The target is acylphosphatase from Bacillaceae.

Target sequence: MKYVRIHVRGRVQGVGFRFFTQQLAMEHHVFGWVRNEDDGSVLIEATADDQDMKNFITQIKQGPSRFAKVQEADVTKLKGDPGFTSFGIKG

Starting antibody Fv, numbered sequentially along each chain: VH: EVQLVESGGGLVQPGGSLRLSCATSGYFTDSLLYHWMRQAPGKGLEWVAGILLLIGDTSYADSVKGRFTISVDKSKNTLYLQMNSLRAEDTAVYYCARTRFDGDEESYELQQVWGQGTLVTVSS VL: DIQMTQSPSSLSASVGDRVTITCRASQDIGFFLNWYQQKPGKAPKLLIYYRSGLDSGVPSRFSGSGSGTDYTLTISSLQPEDFATYYCQQFYDNRDTFGAGTKVEIK

A model of the two together, with the target as the first chain:
Amino acid sequence: MKYVRIHVRGRVQGVGFRFFTQQLAMEHHVFGWVRNEDDGSVLIEATADDQDMKNFITQIKQGPSRFAKVQEADVTKLKGDPGFTSFGIKG
Amino acid sequence: EVQLVESGGGLVQPGGSLRLSCATSGYFTDSLLYHWMRQAPGKGLEWVAGILLLIGDTSYADSVKGRFTISVDKSKNTLYLQMNSLRAEDTAVYYCARTRFDGDEESYELQQVWGQGTLVTVSS
Amino acid sequence: DIQMTQSPSSLSASVGDRVTITCRASQDIGFFLNWYQQKPGKAPKLLIYYRSGLDSGVPSRFSGSGSGTDYTLTISSLQPEDFATYYCQQFYDNRDTFGAGTKVEIK
């Protein structure tokens, strides 16, 4: 099990990013949440098995919405088990 | 329930202009993508134009780029398609559609609504 | 332009049959594929978005699958109300290309 934070910058708000990230997470058995940040970026916290996490991060970097243009995706490994059981959209 | 109603279709000569309207019953408050699609008589569907409401980004099919303009008047809850330099091949039923792709945890499904269509005929 | 080759162009099937409709994209389009249903005289209706997501209110007998260039819409047990034309649509680039459609007729 991997637990990560992904901080995504670029044209990533108002482009369906959060919605399609949730769809992508469901496809890859990823749990966690996605949120818009006040500075125009998007923040994700996610847990998944190693291969599912790798696939998810790859797709996030490519942009889960065709309207999104991801310029930067900073991935930070986190410790512990947050106990996520679904993938949610936060405000 | 959101409803979309197209209007402004009709008969127009080649080279003419026409403006289609799409009245909506919802507010422009969520991440929304509005579309125009068309279907020529007896033919398949063709996407024409789209606008991402929040950022105002527009896109167009190559067949209409430079001739058609998609726009929104938020105060009137109305989407428009301005069609200039019309050609016979623009003859079609034109549909507006709205896609909502934001929501909370309980409403995370994508929702798309279509209007009933308005006919545009371009002929001499 | 991305070309969408949809097959078959038409099919006839009985109520209860499993029906499979395919689309092939001219390049890898990933998850960026929708499926639409259109009944005679009606506006199209989105069925499947992002390759496999069911739109609100769509019966579970509809499913989408595939990846890369090859995509499938499946109706697991055809019902009388499924008589319609079905379209795939890519939305990978800024030109949302539709397939030519598949007309499903009930025997």
């Amino acid at each position: 099990m991997k637990y990560v934070r992904i901080h995504v910058r670029g044209r990533v708000q108002g482009v369906g990013f959060r919605f399609f990230t949730q769809q992508l997470a469901m496809e890859h058995h990823v749990f966690g949440w996605v949120r818009n940040e006040d500075d125009g970026s998007v923040l994700i916290e996610a847990t998944a098995d190693d291969q599912d996490m790798k696939n998810f991060i790859t797709q996030i970097k490519q942009g889960p919405s065709r309207f999104a243009k991801v310029q930067e995706a900073d991935v930070t490994k986190l410790k512990g088990d947050p106990g996520f059981t679904s993938f949610g959209i936060k405000g | 329930e959101v409803q979309l109603v197209e209007s402004g279709g009709g008969l127009v000569q080649p080279g003419g202009s026409l403006r289609l309207s799409c009245a909506t019953s919802g507010y422009f408050t969520d991440s929304l993508l509005y579309h125009w699609m068309r279907q020529a008589p007896g033919k398949g569907l063709e996407w024409v134009a789209g606008i991402l409401l929040l950022i105002g980004d527009t896109s167009y099919a190559d067949s209409v780029k430079g001739r058609f303009t998609i726009s929104v008047d938020k105060s009137k809850n109305t989407l428009y398609l301005q069609m200039n330099s019309l050609r016979a091949e623009d003859t079609a039923v034109y549909y507006c559609a709205r896609t909502r792709f934001d929501g909370d945890e309980e409403s995370y499904e994508l929702q798309q609504v279509w209007g009933q269509g308005t006919l545009v005929t371009v002929s001499s | 332009d991305i070309q969408m080759t949809q097959s078959p162009s038409s099919l006839s099937a009985s109520v209860g049959d499993r029906v499979t409709i395919t689309c092939r994209a001219s390049q890898d389009i990933g998850f960026f594929l929708n499926w639409y249903q259109q009944k005679p005289g009606k506006a199209p209706k989105l069925l499947i978005y992002y390759r496999s997501g069911l739109d609100s209110g769509v019966p579970s007998r509809f499913s989408g699958s595939g990846s890369g260039t090859d995509y499938t819409l499946t109706i697991s047990s055809l019902q009388p109300e499924d008589f319609a034309t079905y379209y795939c649509q890519q939305f990978y680039d800024n030109r949302d290309t539709f397939g030519a459609g598949t007309k499903v007729e009930i025997k």

All structures here are predictions, and every binding outcome is computed from them rather than measured.

Trial 1 changes Y to A at heavy-chain position 108 and D to G at light-chain position 93. The tyrosine rests against target Q22, and the aspartate's backbone hydrogen-bonds to target R66. The modelled interaction gets stronger, and this variant becomes the parent sequence. A108 has no lasting contact, while G93 keeps the backbone bond. Heavy-chain E105 now meets target I89, and light-chain N94 bonds through its backbone to target R66, which loses its packing with light-chain F32 and F91. The loops may be resettling, but neither change can be credited alone.

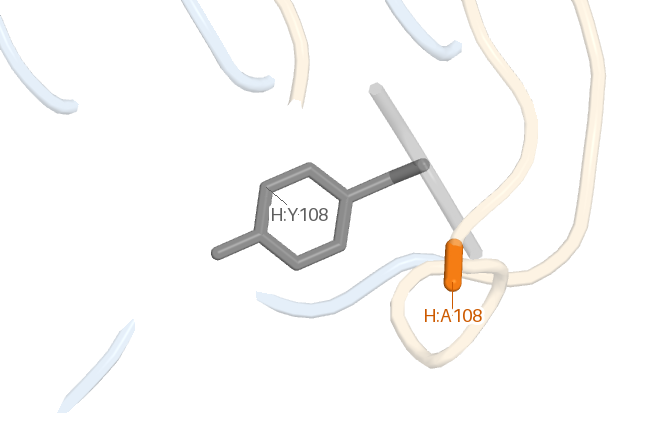
Y to A at heavy-chain position 108, with the old side chain gray and the new one orange; target residues, blue in close-ups, are too distant to appear. These views use one predicted model apiece and draw its polar contacts as dashes; the text goes by what most predictions agree on, which may be fewer bonds.

Trial 2 makes three heavy-chain changes: S to D at position 31, L to A at position 52 and S to T at position 107. Neither serine has a lasting contact, and the leucine lies against target F67. The calculation favors the set, which is kept. D31 meets target G14, hydrogen-bonds to the target G16 backbone and forms a salt bridge with target R18. A52 still reaches target F67, joined by heavy-chain S59, and T107 grazes target Q22. A carboxylate plausibly suits this glycine-rich loop and its neighboring arginine, although its contribution is not isolated.

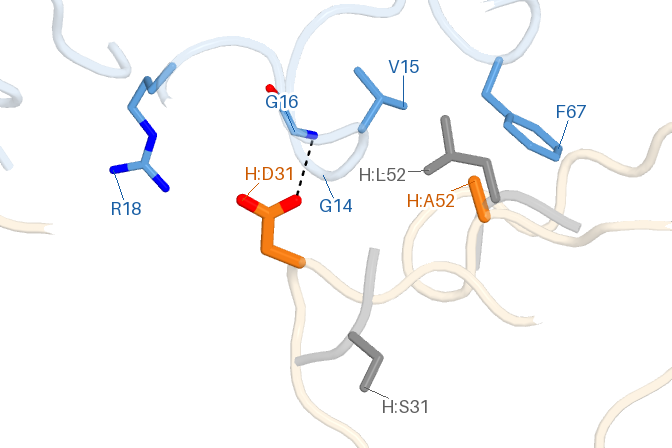
S to D at heavy-chain position 31 and L to A at position 52, with target G14, G16, R18 and F67.

Trial 3 pairs F to Y at heavy-chain position 101 with G to N at light-chain position 53. The phenylalanine contacts target G16 and F19, while the glycine has no consistent partner. The variant is predicted to bind worse and is dropped. Y101 keeps the same partners and N53 adds a hydrogen bond to target Q23, so the contacts do not explain the decline.

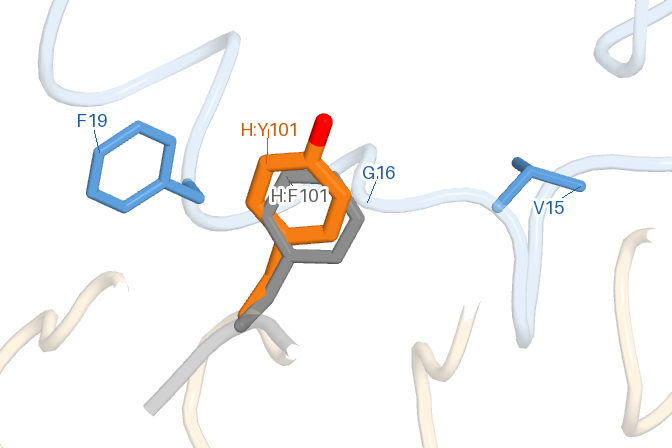
F to Y at heavy-chain position 101, with target V15, G16 and F19.

Trial 4 changes the heavy chain from D to G at position 30, F to Y at position 101 and Q to E at position 112. D30 grazes target G14, F101 contacts target G16 and F19, and Q112 has no regular partner. Together the changes are expected to enhance affinity, and all carry forward. Y101 retains the ring's contacts, while G30 and E112 make none that persist. Heavy-chain D31 gains packing with target V15 and G16, and the heavy-chain A108 backbone bonds to target Q22. Glycine may let neighboring D31 settle closer. Y101 appears in both a favored and a disfavored variant, so its own effect is unclear.

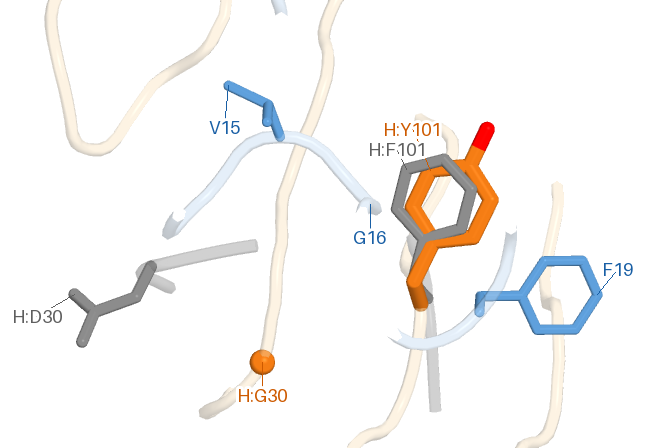
F to Y at heavy-chain position 101 and D to G at position 30, with target V15, G16 and F19.

Trial 5 changes D to W at position 31, G to E at position 103 and T to L at position 107, all in the heavy chain. D31 engages target G14 through G16 and R18. G103 skims target R18, I89 and G91, and T107 skims target Q22. The calculation strongly disfavors this variant, and the parent sequence stays. No reliable complex emerges. Replacing a small, charge-paired aspartate with a bulky ring is one possible cause.

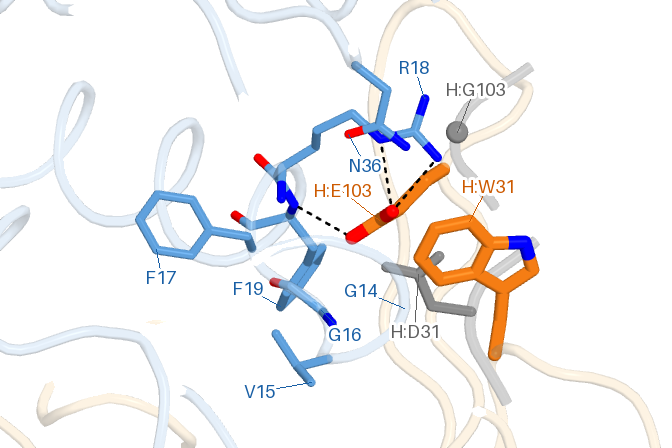
D to W at heavy-chain position 31 and G to E at position 103, with target G14 through F19 and N36.

Trial 6 changes L to V at heavy-chain position 33 and Y to H at heavy-chain position 101. The leucine touches target F67, and the tyrosine touches target G16 and F19. The modelled interaction gets weaker, so neither is kept. Both replacements retain those partners, but heavy-chain D31 loses target V15 and heavy-chain A108 loses its bond to target Q22. The smaller side chains may cover the target's aromatic rings less well.

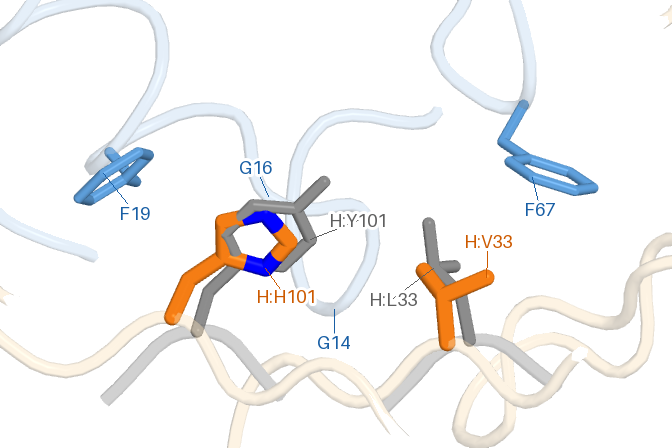
Y to H at heavy-chain position 101 and L to V at position 33, with target G14, G16, F19 and F67.

Trial 7 changes the light chain from Y to Q at position 92 and R to A at position 95. Y92 brushes target Q62, and R95 has no stable contact. This pair is predicted to bind better and enters the parent sequence. Q92 makes no lasting contact, and A95 only brushes target R66. The contacts explain little, though removing a positive charge near that arginine may help.

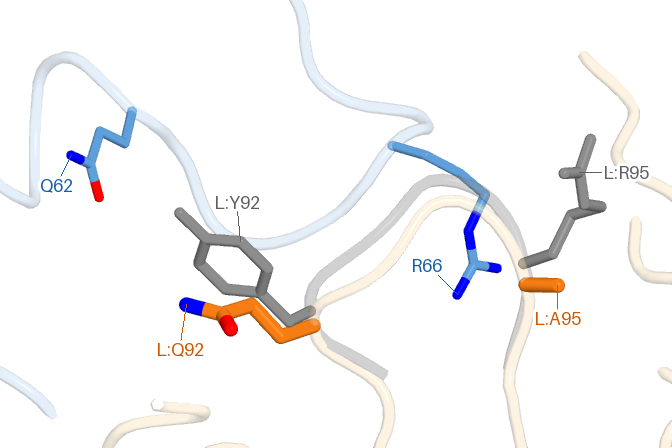
Y to Q at light-chain position 92 and R to A at position 95, with target Q62 and R66.

Trial 8 changes G to D at light-chain position 93, restoring the starting residue where the glycine backbone bonds to target R66. The change is expected to reduce affinity, so glycine stays. D93 loses that bond and only grazes target S65. New contacts from heavy-chain D31 to the target G14 backbone and from light-chain F32 to target Q59 apparently do not compensate. In this parent sequence, glycine's flexibility may help the loop present its backbone to the arginine.

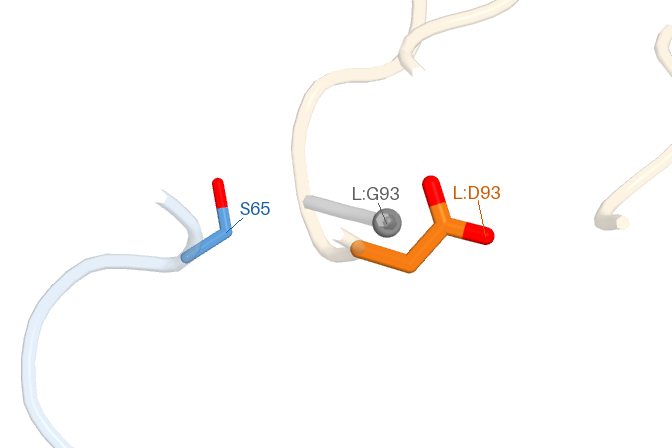
G to D at light-chain position 93, with target S65.

Trial 9 changes L to I at heavy-chain position 32, where leucine lightly touches target G14. The calculation favors isoleucine, which is carried forward. Its contact with target G14 is just as marginal, while heavy-chain A108 gains packing against target Q22. The benefit may be indirect, perhaps through loop shape.

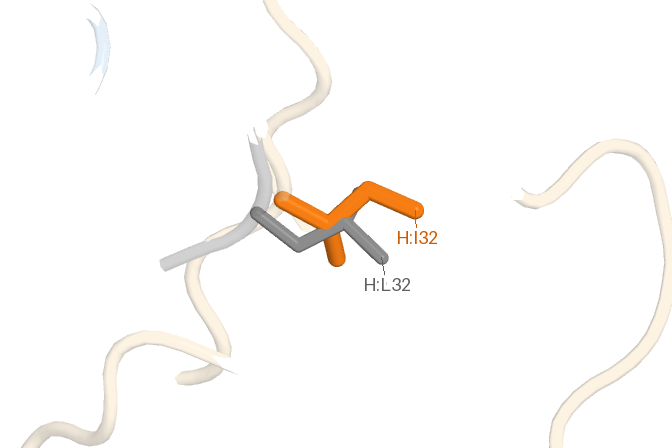
L to I at heavy-chain position 32, with no target residue near enough to draw.

Trial 10 combines G to V at heavy-chain position 103 with Y to V at light-chain position 50. The glycine skims target I89, and the tyrosine lies against target F19, F20 and Q23. The modelled interaction gets much weaker, and both are discarded. V50 keeps those partners and V103 meets target R18 and I89. Despite further new contacts elsewhere, heavy-chain D104 and E105 lose their backbone hydrogen bonds with target I89. Valine at 103 may distort this strand-like pairing, and valine at 50 offers less surface than a ring.

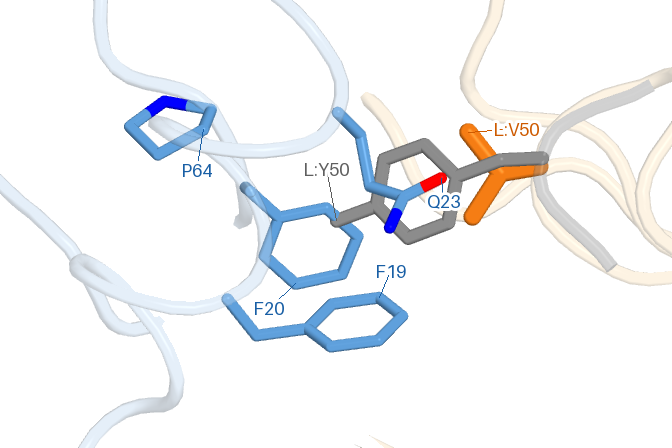
Y to V at light-chain position 50, with target F19, F20, Q23 and P64.

Trial 11 changes L to G at heavy-chain position 33, G to V at heavy-chain position 50 and G to R at light-chain position 93. L33 rests on target F67, which G50 only grazes, and G93 grazes target R66. The variant is predicted to bind far worse and is set aside. V50 reaches target F67, but G33 does not, and heavy-chain D31 loses its hold on target G16. R93 brushes target Q62 and R66. Lost leucine packing and repulsion between arginines are both plausible causes.

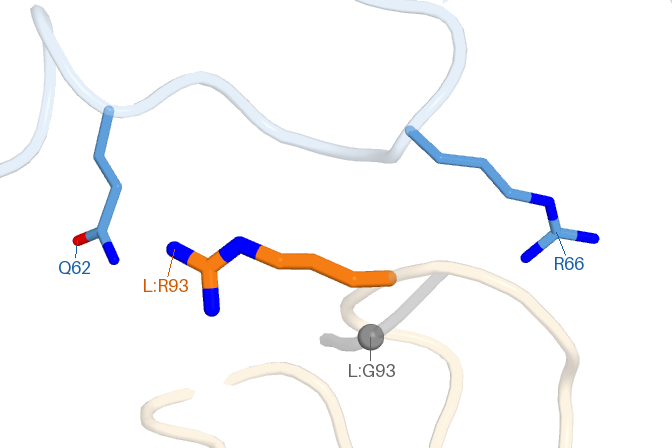
G to R at light-chain position 93, with target Q62 and R66.

Trial 12 changes D to S at heavy-chain position 31, Y to V at heavy-chain position 101 and F to Y at light-chain position 31. D31 engages target G14, G16 and R18; Y101 covers target G16 and F19; and F31 lies along target F20, Q23, L24 and E27. The set is expected to reduce affinity sharply and is not kept. S31 retains the hydrogen bond but not the salt bridge, V101 scarcely reaches target F19, and the backbone pairing with target I89 disappears. These losses probably outweigh a new hydrogen bond from Y31 to target H28.

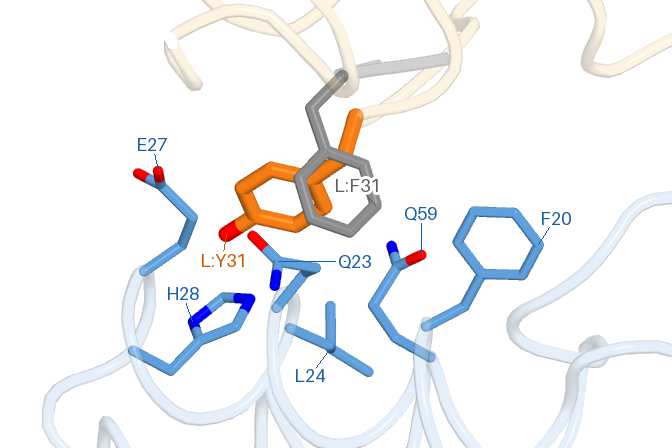
F to Y at light-chain position 31, with target F20, Q23, L24, E27, H28 and Q59.

Trial 13 pairs D to S at heavy-chain position 31 with Y to K at light-chain position 50. The aspartate contacts target G14, G16 and R18, and the tyrosine contacts target F19, F20 and Q23. The pair is heavily disfavored by the calculation, leaving the parent sequence in place. The modelled complex is too uncertain to assign contacts. Serine cannot form a salt bridge, and lysine probably suits the aromatic patch poorly.

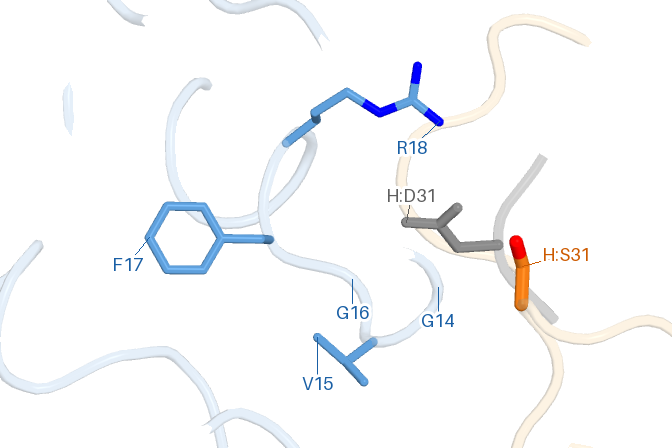
D to S at heavy-chain position 31, with target G14 through R18.

Trial 14 changes T to Y at heavy-chain position 29, E to W at heavy-chain position 105 and R to A at light-chain position 51. T29 has no lasting contact. E105 pairs with the target I89 backbone and forms a salt bridge with target K90, as R51 does with target E27. Predicted binding is much worse, and the changes are dropped. W105 keeps the backbone bond and still touches target K90, while Y29 and A51 have no consistent partners. Losing both salt bridges is the likely cost, though their shares cannot be separated.

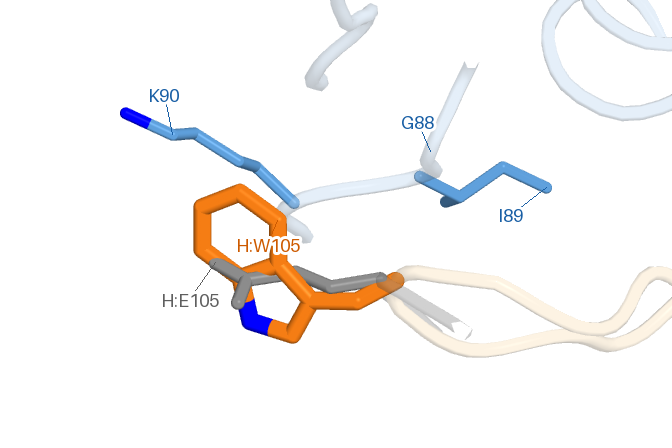
E to W at heavy-chain position 105, with target G88, I89 and K90.

Trial 15 changes G to H at heavy-chain position 50, where glycine just reaches target F67. The modelled interaction becomes far weaker, so glycine remains. H50 lies against target F67 and hydrogen-bonds to target R66, but heavy-chain D57 and A108 lose packing with target R11 and Q22, respectively. Histidine may crowd the site and shift the interface, which would also fit the valine variant in trial 11.

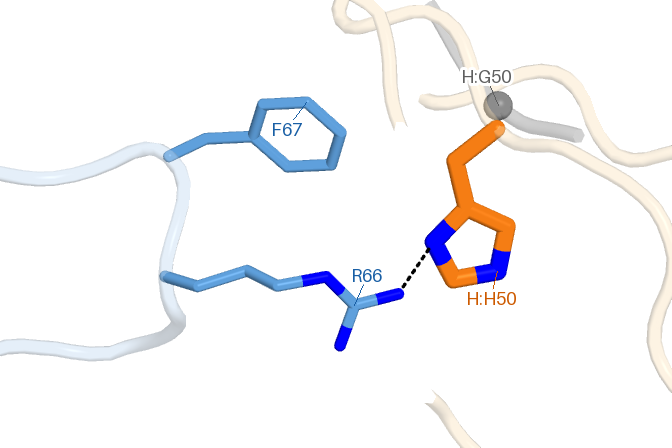
G to H at heavy-chain position 50, with target R66 and F67.

The best design overall comes from trial 9 and includes the changes from trials 1, 2, 4 and 7. It is predicted to bind far better than the start, with a confidently modelled interface.

Final sequence: VH: EVQLVESGGGLVQPGGSLRLSCATSGYFTGDILYHWMRQAPGKGLEWVAGIALLIGDTSYADSVKGRFTISVDKSKNTLYLQMNSLRAEDTAVYYCARTRYDGDEETAELQEVWGQGTLVTVSS VL: DIQMTQSPSSLSASVGDRVTITCRASQDIGFFLNWYQQKPGKAPKLLIYYRSGLDSGVPSRFSGSGSGTDYTLTISSLQPEDFATYYCQQFQGNADTFGAGTKVEIK

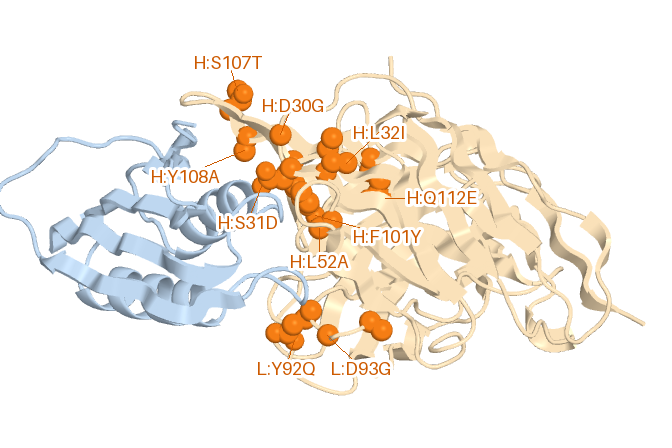
The final complex, with the target pale blue, the binder pale orange and side chains that differ from the start as orange spheres.

Against this target, the predictions favor hydrophobic cover for its phenylalanines. Heavy-chain Y101 and L110 and light-chain F31, F32, Y49 and Y50 surround target F19 and F20, while heavy-chain L33 and A52 meet target F67. They also favor complementary charges: heavy-chain D31, D57 and E105 opposite target R18, R11 and K90, and light-chain R51 and D96 opposite target E27 and R66. Backbone hydrogen bonds join heavy-chain D104 and E105 to target I89, and light-chain N94 to target R66. Several of these positions are never varied, so their roles rest on modelled contacts alone.

Single changes support isoleucine at heavy-chain position 32 and glycine at heavy-chain position 50 and light-chain position 93. Less directly, the combined changes argue against removing salt bridges, shrinking the aromatic residues at heavy-chain position 101 and light-chain position 50, or replacing heavy-chain G103. The predictions generally disfavor a new hydrogen bond gained at the expense of these established contacts.